# A minibinder for a Nocardioides daphniae peptidase C39-like protein

Target, from a peptidase C39-like domain-containing protein of Nocardioides daphniae: MTGVRHRVGVVRLAPVRAVPRVRAALEAGHPVALYLGSRTLPRHVVLALPPQVSDTTADRWAVYDPATGRVRHLPVARWTSGTVDECSWPVPWGVVAPELRTGR

Starting design, a 71-residue minibinder: MQYGALNITVDPKTGDAEFKPVGGRKISPTELMQSTAEFLFEAVRKYPPEVRARVFKHYEKFADEVEKANQ

A model of the two together, with the target as the first chain:
């Protein structure tokens, strides 16, 4: 590995708290894993794509679903609301982004 | 191969995959996310899209089994 580590940010109670970290990682050109699920378990993962390679904006993320190969759009407002109708599983559970280290 | 709390094996030709908790233990939502995310970033780099799709369908089945076991 190239020295990049990925850390889980659990957002089940407050999905808005992860938005700055997701935005920072996307702006830096890093994809971010977004977990969605039921009320009890994260069931599904999609990959938010950086704006350098997608039509992601600060307010709407292009999300790639690896199980289908399709890209859909996720308004950040839906993520922060705690119900994401744009994906198969509606409950935000977590974000996983690289840990950005100074000087690496 | 071990990814955090999971052992994940993949047939790279087919995308057939198996997700097993290390030591046969119950896996928490946080452990599931951490373990599968480390795997996801690697899988996107290593496998063609059709192989990835198959792998992540196996993940969906595994997640369903975990949820049922936790209920």
């Amino acid at each position: 590995m190239t020295g990049v580590r990925h850390r889980v940010g659990v957002v089940r109670l407050a999905p808005v708290r992860a938005v700055p970290r997701v935005r920072a990682a996307l702006e830096a050109g890093h994809p971010v894993a977004l977990y969605l699920g039921s009320r009890t378990l994260p069931r599904h993962v999609v990959l938010a794509l950086p704006p350098q390679v997608s039509d992601t904006t600060a307010d709407r993320w292009a999300v790639y679903d690896p199980a289908t190969g399709r890209v859909r759009h996720l308004p950040v407002a839906r993520w922060t609301s705690g119900t994401v109708d744009e994906c198969s599983w509606p409950v935000p559970w977590g974000v996983v982004a690289p840990e950005l280290r100074t000087g690496r | 191969m071990q990814y955090g709390a999971l052992n994940i094996t993949v047939d790279p030709k087919t995308g057939d995959a198996e997700f097993k908790p290390v030591g046969g233990r119950k896996i928490s939502p946080t452990e599931l996310m951490q373990s599968t995310a480390e795997f996801l970033f690697e899988a996107v780099r290593k496998y063609p899209p059709e192989v990835r799709a198959r792998v992540f369908k196996h993940y969906e089945k595994f997640a369903d089994e975990v949820e049922k076991a936790n209920q």

The site on the target combines strands and loops. The strands present a largely hydrophobic surface that includes V8, Y35, V45, L47, W93 and V96. On one side, a loop carrying S38, T40, L41 and P42 leads into R43 and H44, and a separate loop presents P66, A67 and T68. The binder lays helix 1 across the strands, while helix 2 runs between the two loops.

All structures and binding effects described here are computational predictions, with no experimental measurement behind them. Each variant makes one swap in the best design so far and is compared with that design.

## The end of helix 2 and a surface position on helix 1

The first variant, E67K, is expected to bind about as well as the starting design. Binder E67, near the end of helix 2, hydrogen-bonds to target S38 and T40, forms a salt bridge with target R43 and packs against target L41. Lysine keeps only the L41 contact, and small gains and losses of packing appear elsewhere. The contacts do not explain why reversing the charge costs so little. The swap is not kept.

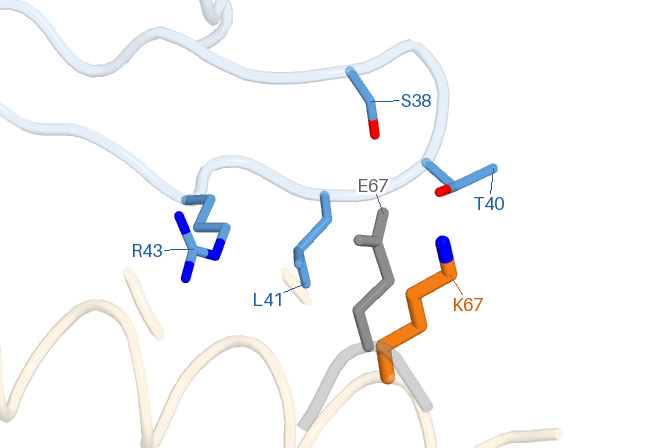
E67K beside target S38, T40, L41 and R43, with the old side chain gray, the new one orange and target residues blue. Dashes in these pictures mark polar contacts in a single prediction; the discussion ignores those that don't recur across predictions.

With E67V, the design is expected to be a much weaker binder. Valine is short, branched and unable to make glutamate's polar contacts. The variant yields no reliable model of the complex, however, so there are no new contacts to compare and the cause remains uncertain. Glutamate stays.

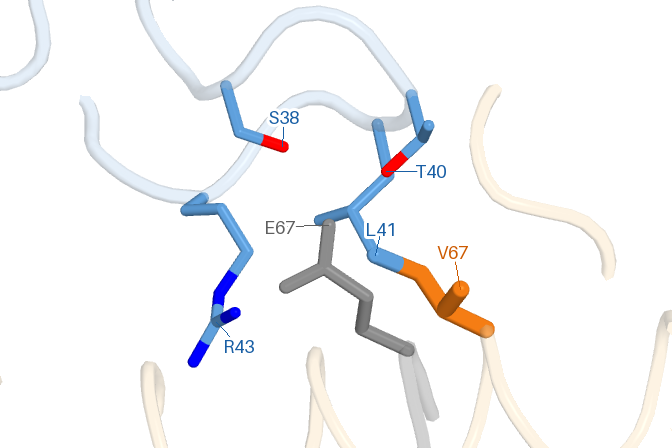
The binder's E67V swap, shown with target S38, T40, L41 and R43.

E42K leaves predicted binding essentially unchanged. Binder position 42 lies on helix 1, and neither glutamate nor lysine makes a lasting contact with the target. A few packing contacts shift elsewhere, but a side chain outside the interface plausibly has little to gain or lose from a change of charge. The starting design is retained.

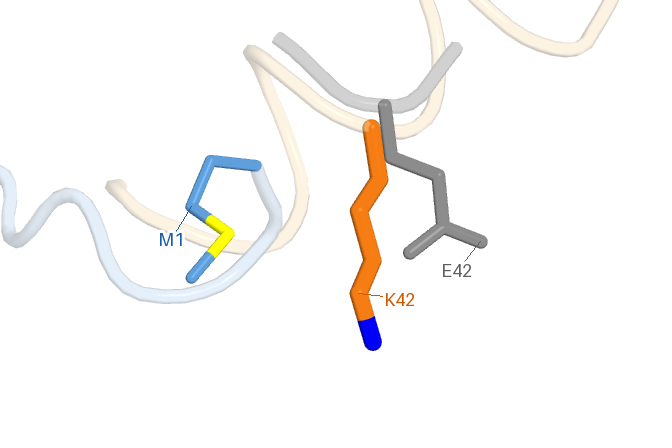
The binder's E42K swap, shown with target M1.

The E67A variant is expected to be a weaker binder. Alanine still touches target L41 but offers nothing to target S38, T40 or R43. It is tempting to blame the missing hydrogen bonds and salt bridge, yet lysine loses them too without a clear penalty. Side-chain length may also matter, although the contacts do not establish this. The swap is set aside.

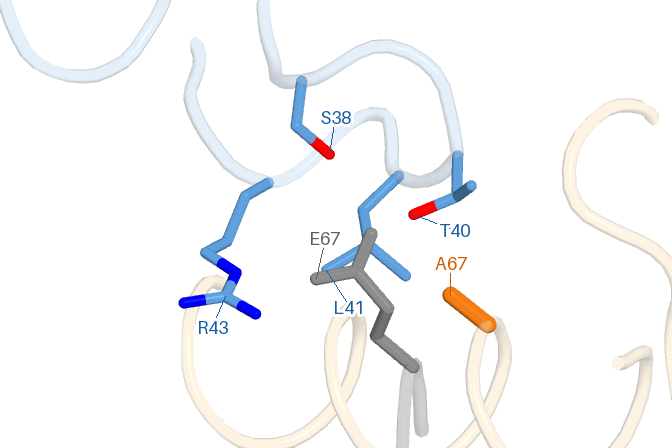
The binder's E67A swap, shown with target S38, T40, L41 and R43.

## Around target Y35 and the P66 loop

T36F is expected to be neither a stronger nor a weaker binder. On helix 1, binder T36 hydrogen-bonds to target Y35, whereas phenylalanine packs against target Y35 and V45. The backbone hydrogen bonds from binder M33 and A37 to that tyrosine disappear, and binder Y59 forms a hydrogen bond to it instead. New packing seems roughly to offset the lost polar contacts, and threonine stays.

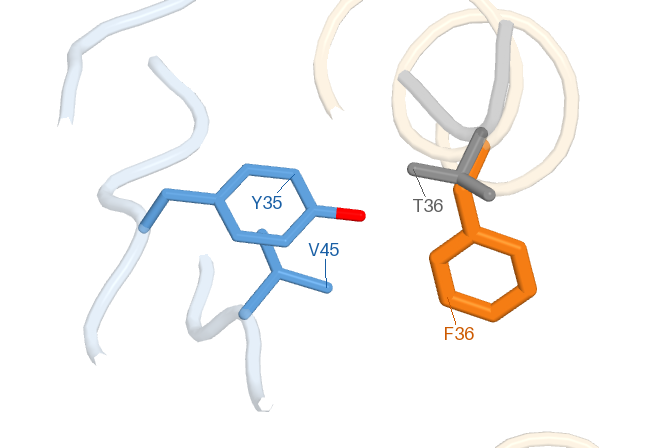
The binder's T36F swap, shown with target Y35 and V45.

A53V gives a design that is expected to be a stronger binder. Binder A53, on helix 2, touches only target A67. Valine packs against both A67 and T68, and its backbone forms a hydrogen bond with the backbone of target P66, while binder F41 loses contact with target A33. A slightly larger hydrophobic side chain probably lets the helix fit more closely against this loop. The variant becomes the best design so far.

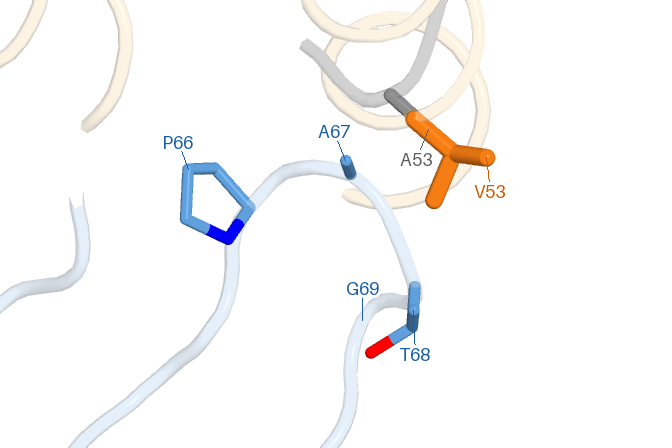
The binder's A53V swap, shown with target P66, A67, T68 and G69.

For T30Q, predicted binding stays about level. Binder T30, early in helix 1, only grazes target V8 and V10. The longer glutamine reaches far enough to pack on V10, but this peripheral contact appears to add little. It is not carried forward.

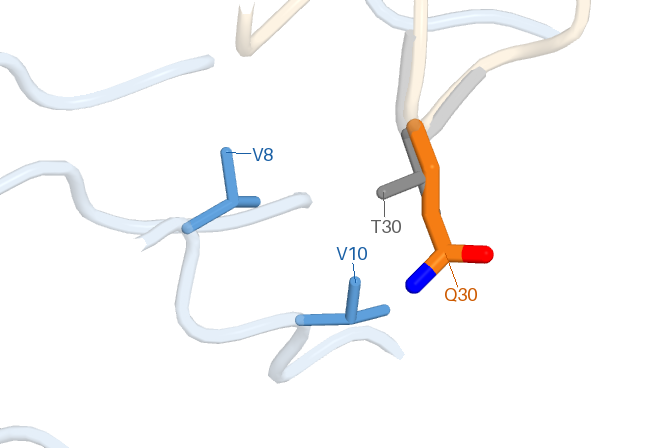
The binder's T30Q swap, shown with target V8 and V10.

V53F is expected to make the design a much weaker binder. Phenylalanine keeps the contact with target A67 but loses valine's packing on T68 and the backbone hydrogen bond to P66. Taken together, alanine, valine and phenylalanine suggest a size limit: modest growth improves the fit, while a large ring may keep the helix from settling against the loop. Valine is retained.

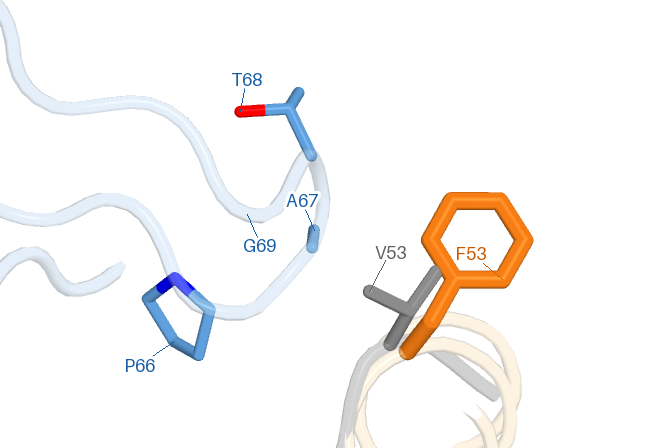
The binder's V53F swap, shown with target P66, A67, T68 and G69.

A weaker binder is expected from T36L. Like phenylalanine, leucine trades the hydrogen bond to target Y35 for packing on target Y35 and V45. Helix 2 also changes its contacts: binder Y59 gains a hydrogen bond to the backbone of target P42 but stops packing on R43 and H44, and binder D64 stops packing on R43. These losses may contribute, since the contacts at position 36 itself do not distinguish leucine from phenylalanine. Threonine remains.

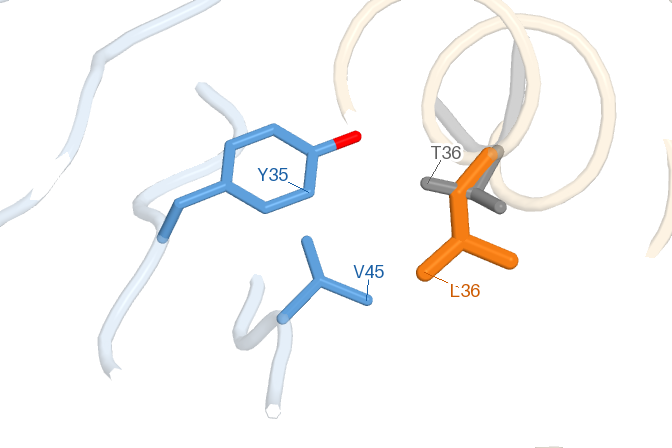
The binder's T36L swap, shown with target Y35 and V45.

## Along helix 2

The E67S variant is expected to be a far weaker binder than the best design so far. Serine can form hydrogen bonds, but here it only touches target L41, probably because it is too short to reach glutamate's partners. Helix 1 is affected too, with binder L32, Q34 and A37 losing contacts to target L41, H6 and Y35, respectively. Gains elsewhere, including packing on target A33, apparently do not compensate, and the swap is dropped.

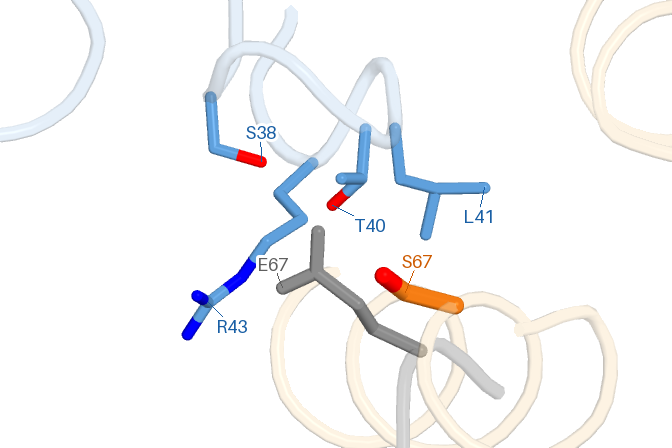
The binder's E67S swap, shown with target S38, T40, L41 and R43.

With F56L, a much weaker binder is expected. The ring of binder F56, in the middle of helix 2, spans target V45, P66 and A67, whereas leucine reaches only P66. Binder L40 also loses target P66 and binder V53 loses target T68, although binder E60 gains a hydrogen bond to target H44. Hydrophobicity alone seems insufficient where a broad ring can bridge strand and loop. Phenylalanine is kept.

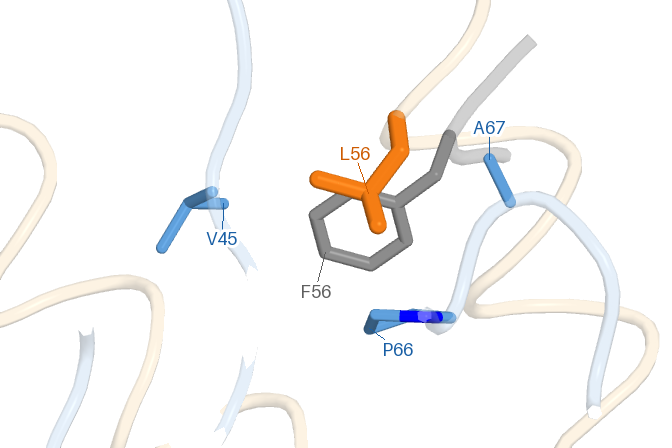
The binder's F56L swap, shown with target V45, P66 and A67.

E67Q is also expected to be a much weaker binder. Glutamine is close to glutamate in shape but lacks the charge needed for a salt bridge with target R43. No dependable bound structure emerges, so the explanation is uncertain. Length alone cannot account for the results at this position, and neither can negative charge, given the tolerance of lysine. Glutamate stays in place.

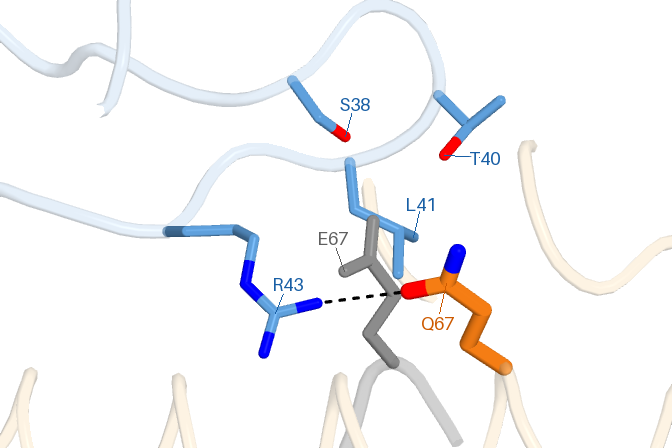
The binder's E67Q swap, shown with target S38, T40, L41 and R43.

## Strand 1 and the face of helix 1

Q2K makes no appreciable difference to predicted binding. Position 2 belongs to the binder's first strand, and neither side chain makes a steady contact with the target. The added positive charge has no evident partner there, and the swap is not adopted.

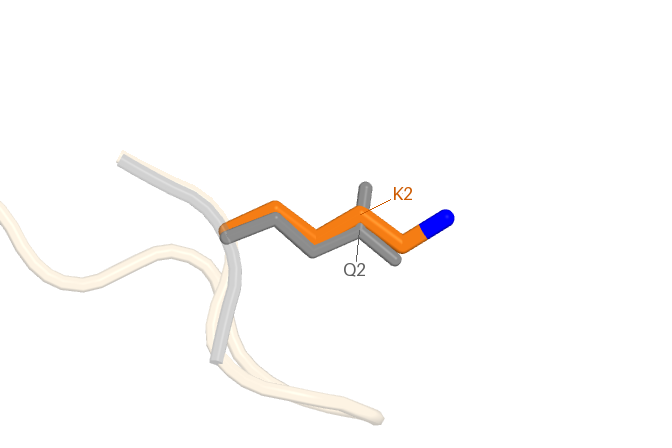
The binder's Q2K swap, with no target residue close enough to be drawn.

The A37I variant is expected to be about as strong a binder as the best design so far. Binder A37 packs on target Y35 and V96, and its backbone hydrogen-bonds to Y35. Isoleucine keeps V96 and reaches target H6, R7 and V8, but gives up Y35. Binder L40 and Y59 also lose packing on target P66 and R43, respectively. The extra bulk seems to redistribute contacts without improving the overall fit, so alanine stays.

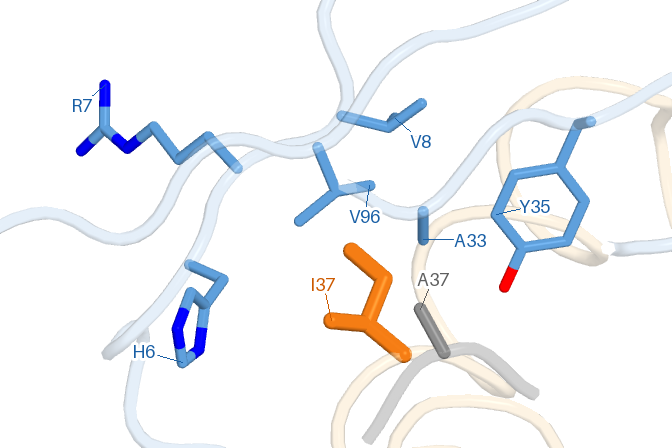
The binder's A37I swap, shown with target H6, R7, V8, A33, Y35 and V96.

M33E is expected to produce a far weaker binder. Binder M33 nestles among target V8, Y35, P42 and W93, and its backbone hydrogen-bonds to Y35. The variant cannot be placed on the target with confidence, so its contacts are unknown. A likely reason is that glutamate would have to bury a charge in a hydrophobic patch well suited to flexible, nonpolar methionine. The swap is discarded.

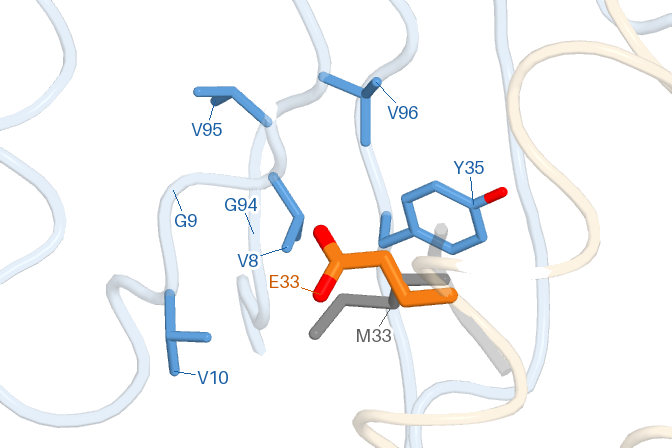
The binder's M33E swap laid onto the earlier design's pose, with target V8, G9, V10, Y35, G94, V95 and V96.

Predicted binding holds steady with Q34R. Binder Q34 hydrogen-bonds to the backbone of target H6 and V8. Arginine gives up those bonds and packs on V8, while binder E67 gains packing on target R43. The hydrogen bonds may be worth little because water can readily replace them at the edge of the site. Glutamine is retained.

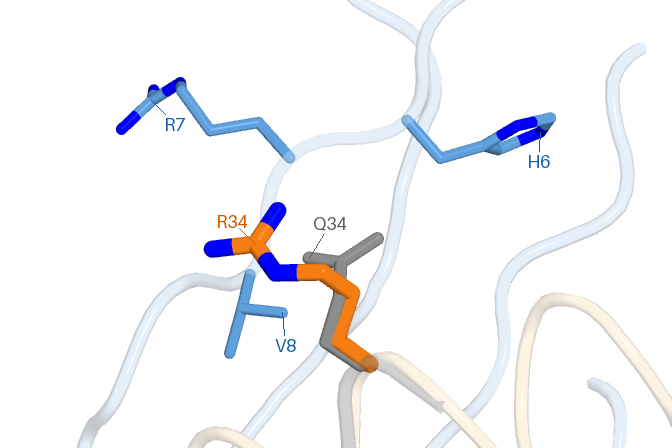
The binder's Q34R swap, shown with target H6, R7 and V8.

## The middle of helix 2

The F56Y variant is expected to be a stronger binder. Tyrosine keeps the ring's contacts with target P66 and A67, adds packing on H44, and hydrogen-bonds to H44 and the backbone of V45, in place of packing on V45. The added hydroxyl thus appears to find polar partners while the ring preserves the fit.

The surrounding interface adjusts as well. Binder V44 now packs on target L47 and Y64, and binder T30 on target V8. Binder L40 loses target P66, and binder V53 loses both its packing on target A67 and its backbone hydrogen bond to P66. This variant, carrying A53V+F56Y, becomes the best design so far.

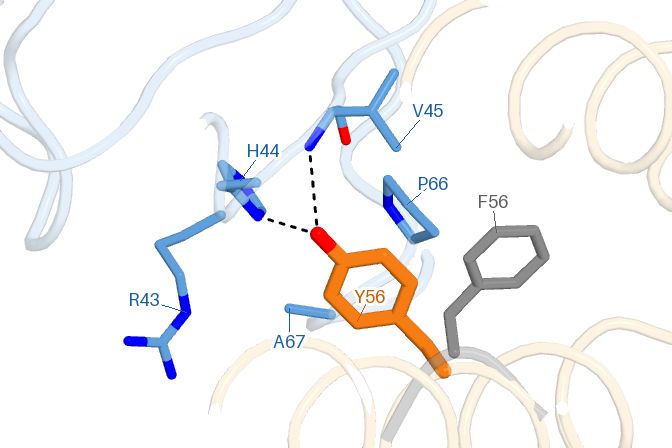
The binder's F56Y swap, shown with target R43, H44, V45, P66 and A67.

Y56S is expected to be a weaker binder. Serine hydrogen-bonds to the backbone of target P66 and touches A67, but no longer reaches target H44 or V45. Binder V53 regains packing on the loop, while binder V44 loses target L47 and Y64 and binder Y59 loses its hydrogen bond to the backbone of target R43. The hydroxyl seems most useful when a ring carries it across to the strand. Tyrosine is kept.

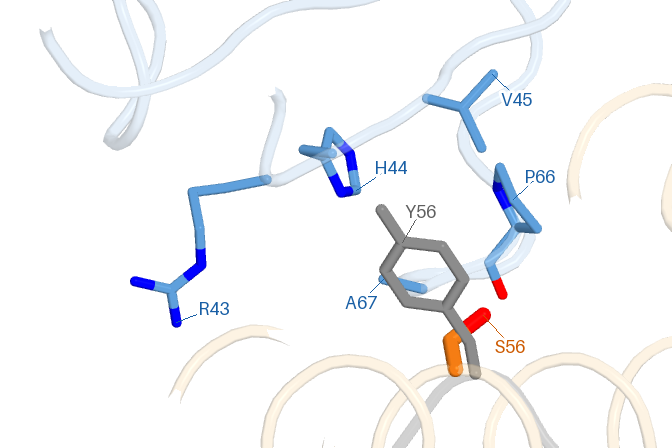
The binder's Y56S swap, shown with target R43, H44, V45, P66 and A67.

## The resulting complex

The best design overall is A53V+F56Y. It is expected to be a much stronger binder than the starting design, and its interface is modelled with confidence.

Its sequence: MQYGALNITVDPKTGDAEFKPVGGRKISPTELMQSTAEFLFEAVRKYPPEVRVRVYKHYEKFADEVEKANQ

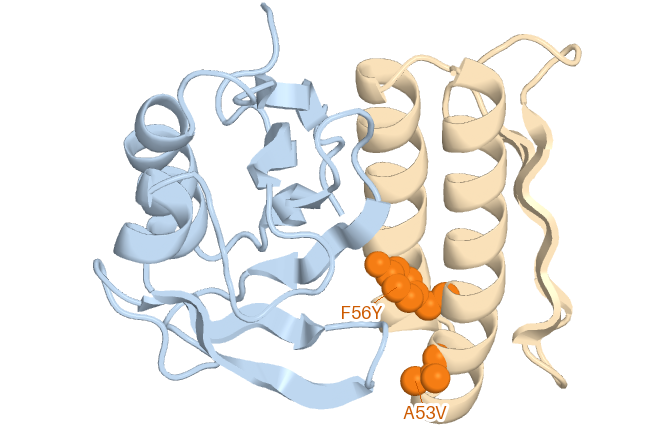
The whole final complex, with the target pale blue, the binder pale orange and the side chains that differ from the start as orange spheres.

## What this target wants from a binder

On helix 1, the predictions favor a nonpolar side chain at binder position 33, where methionine meets target V8, Y35, P42 and W93. Binder L40, F41 and V44 extend the hydrophobic face around target L47, though none is tested by a swap. Larger side chains at binder positions 36 and 37 bring no predicted gain over threonine and alanine, and the swaps at 2, 30, 34 and 42 change little.

On helix 2, the predictions favor an aromatic ring at position 56, preferably tyrosine, which packs on target P66 and A67 while hydrogen-bonding to H44 and the backbone of V45. Position 53 does best with compact valine, although its loop contacts fade once Y56 is present. At position 67, glutamate engages target S38, T40 and R43, and lysine is the only tested replacement with similar predicted binding.

The swaps to avoid, according to these predictions, are a negative charge at binder position 33, leucine at 36, a bulky ring at 53, loss of the ring at 56, and alanine, serine, valine or glutamine at 67.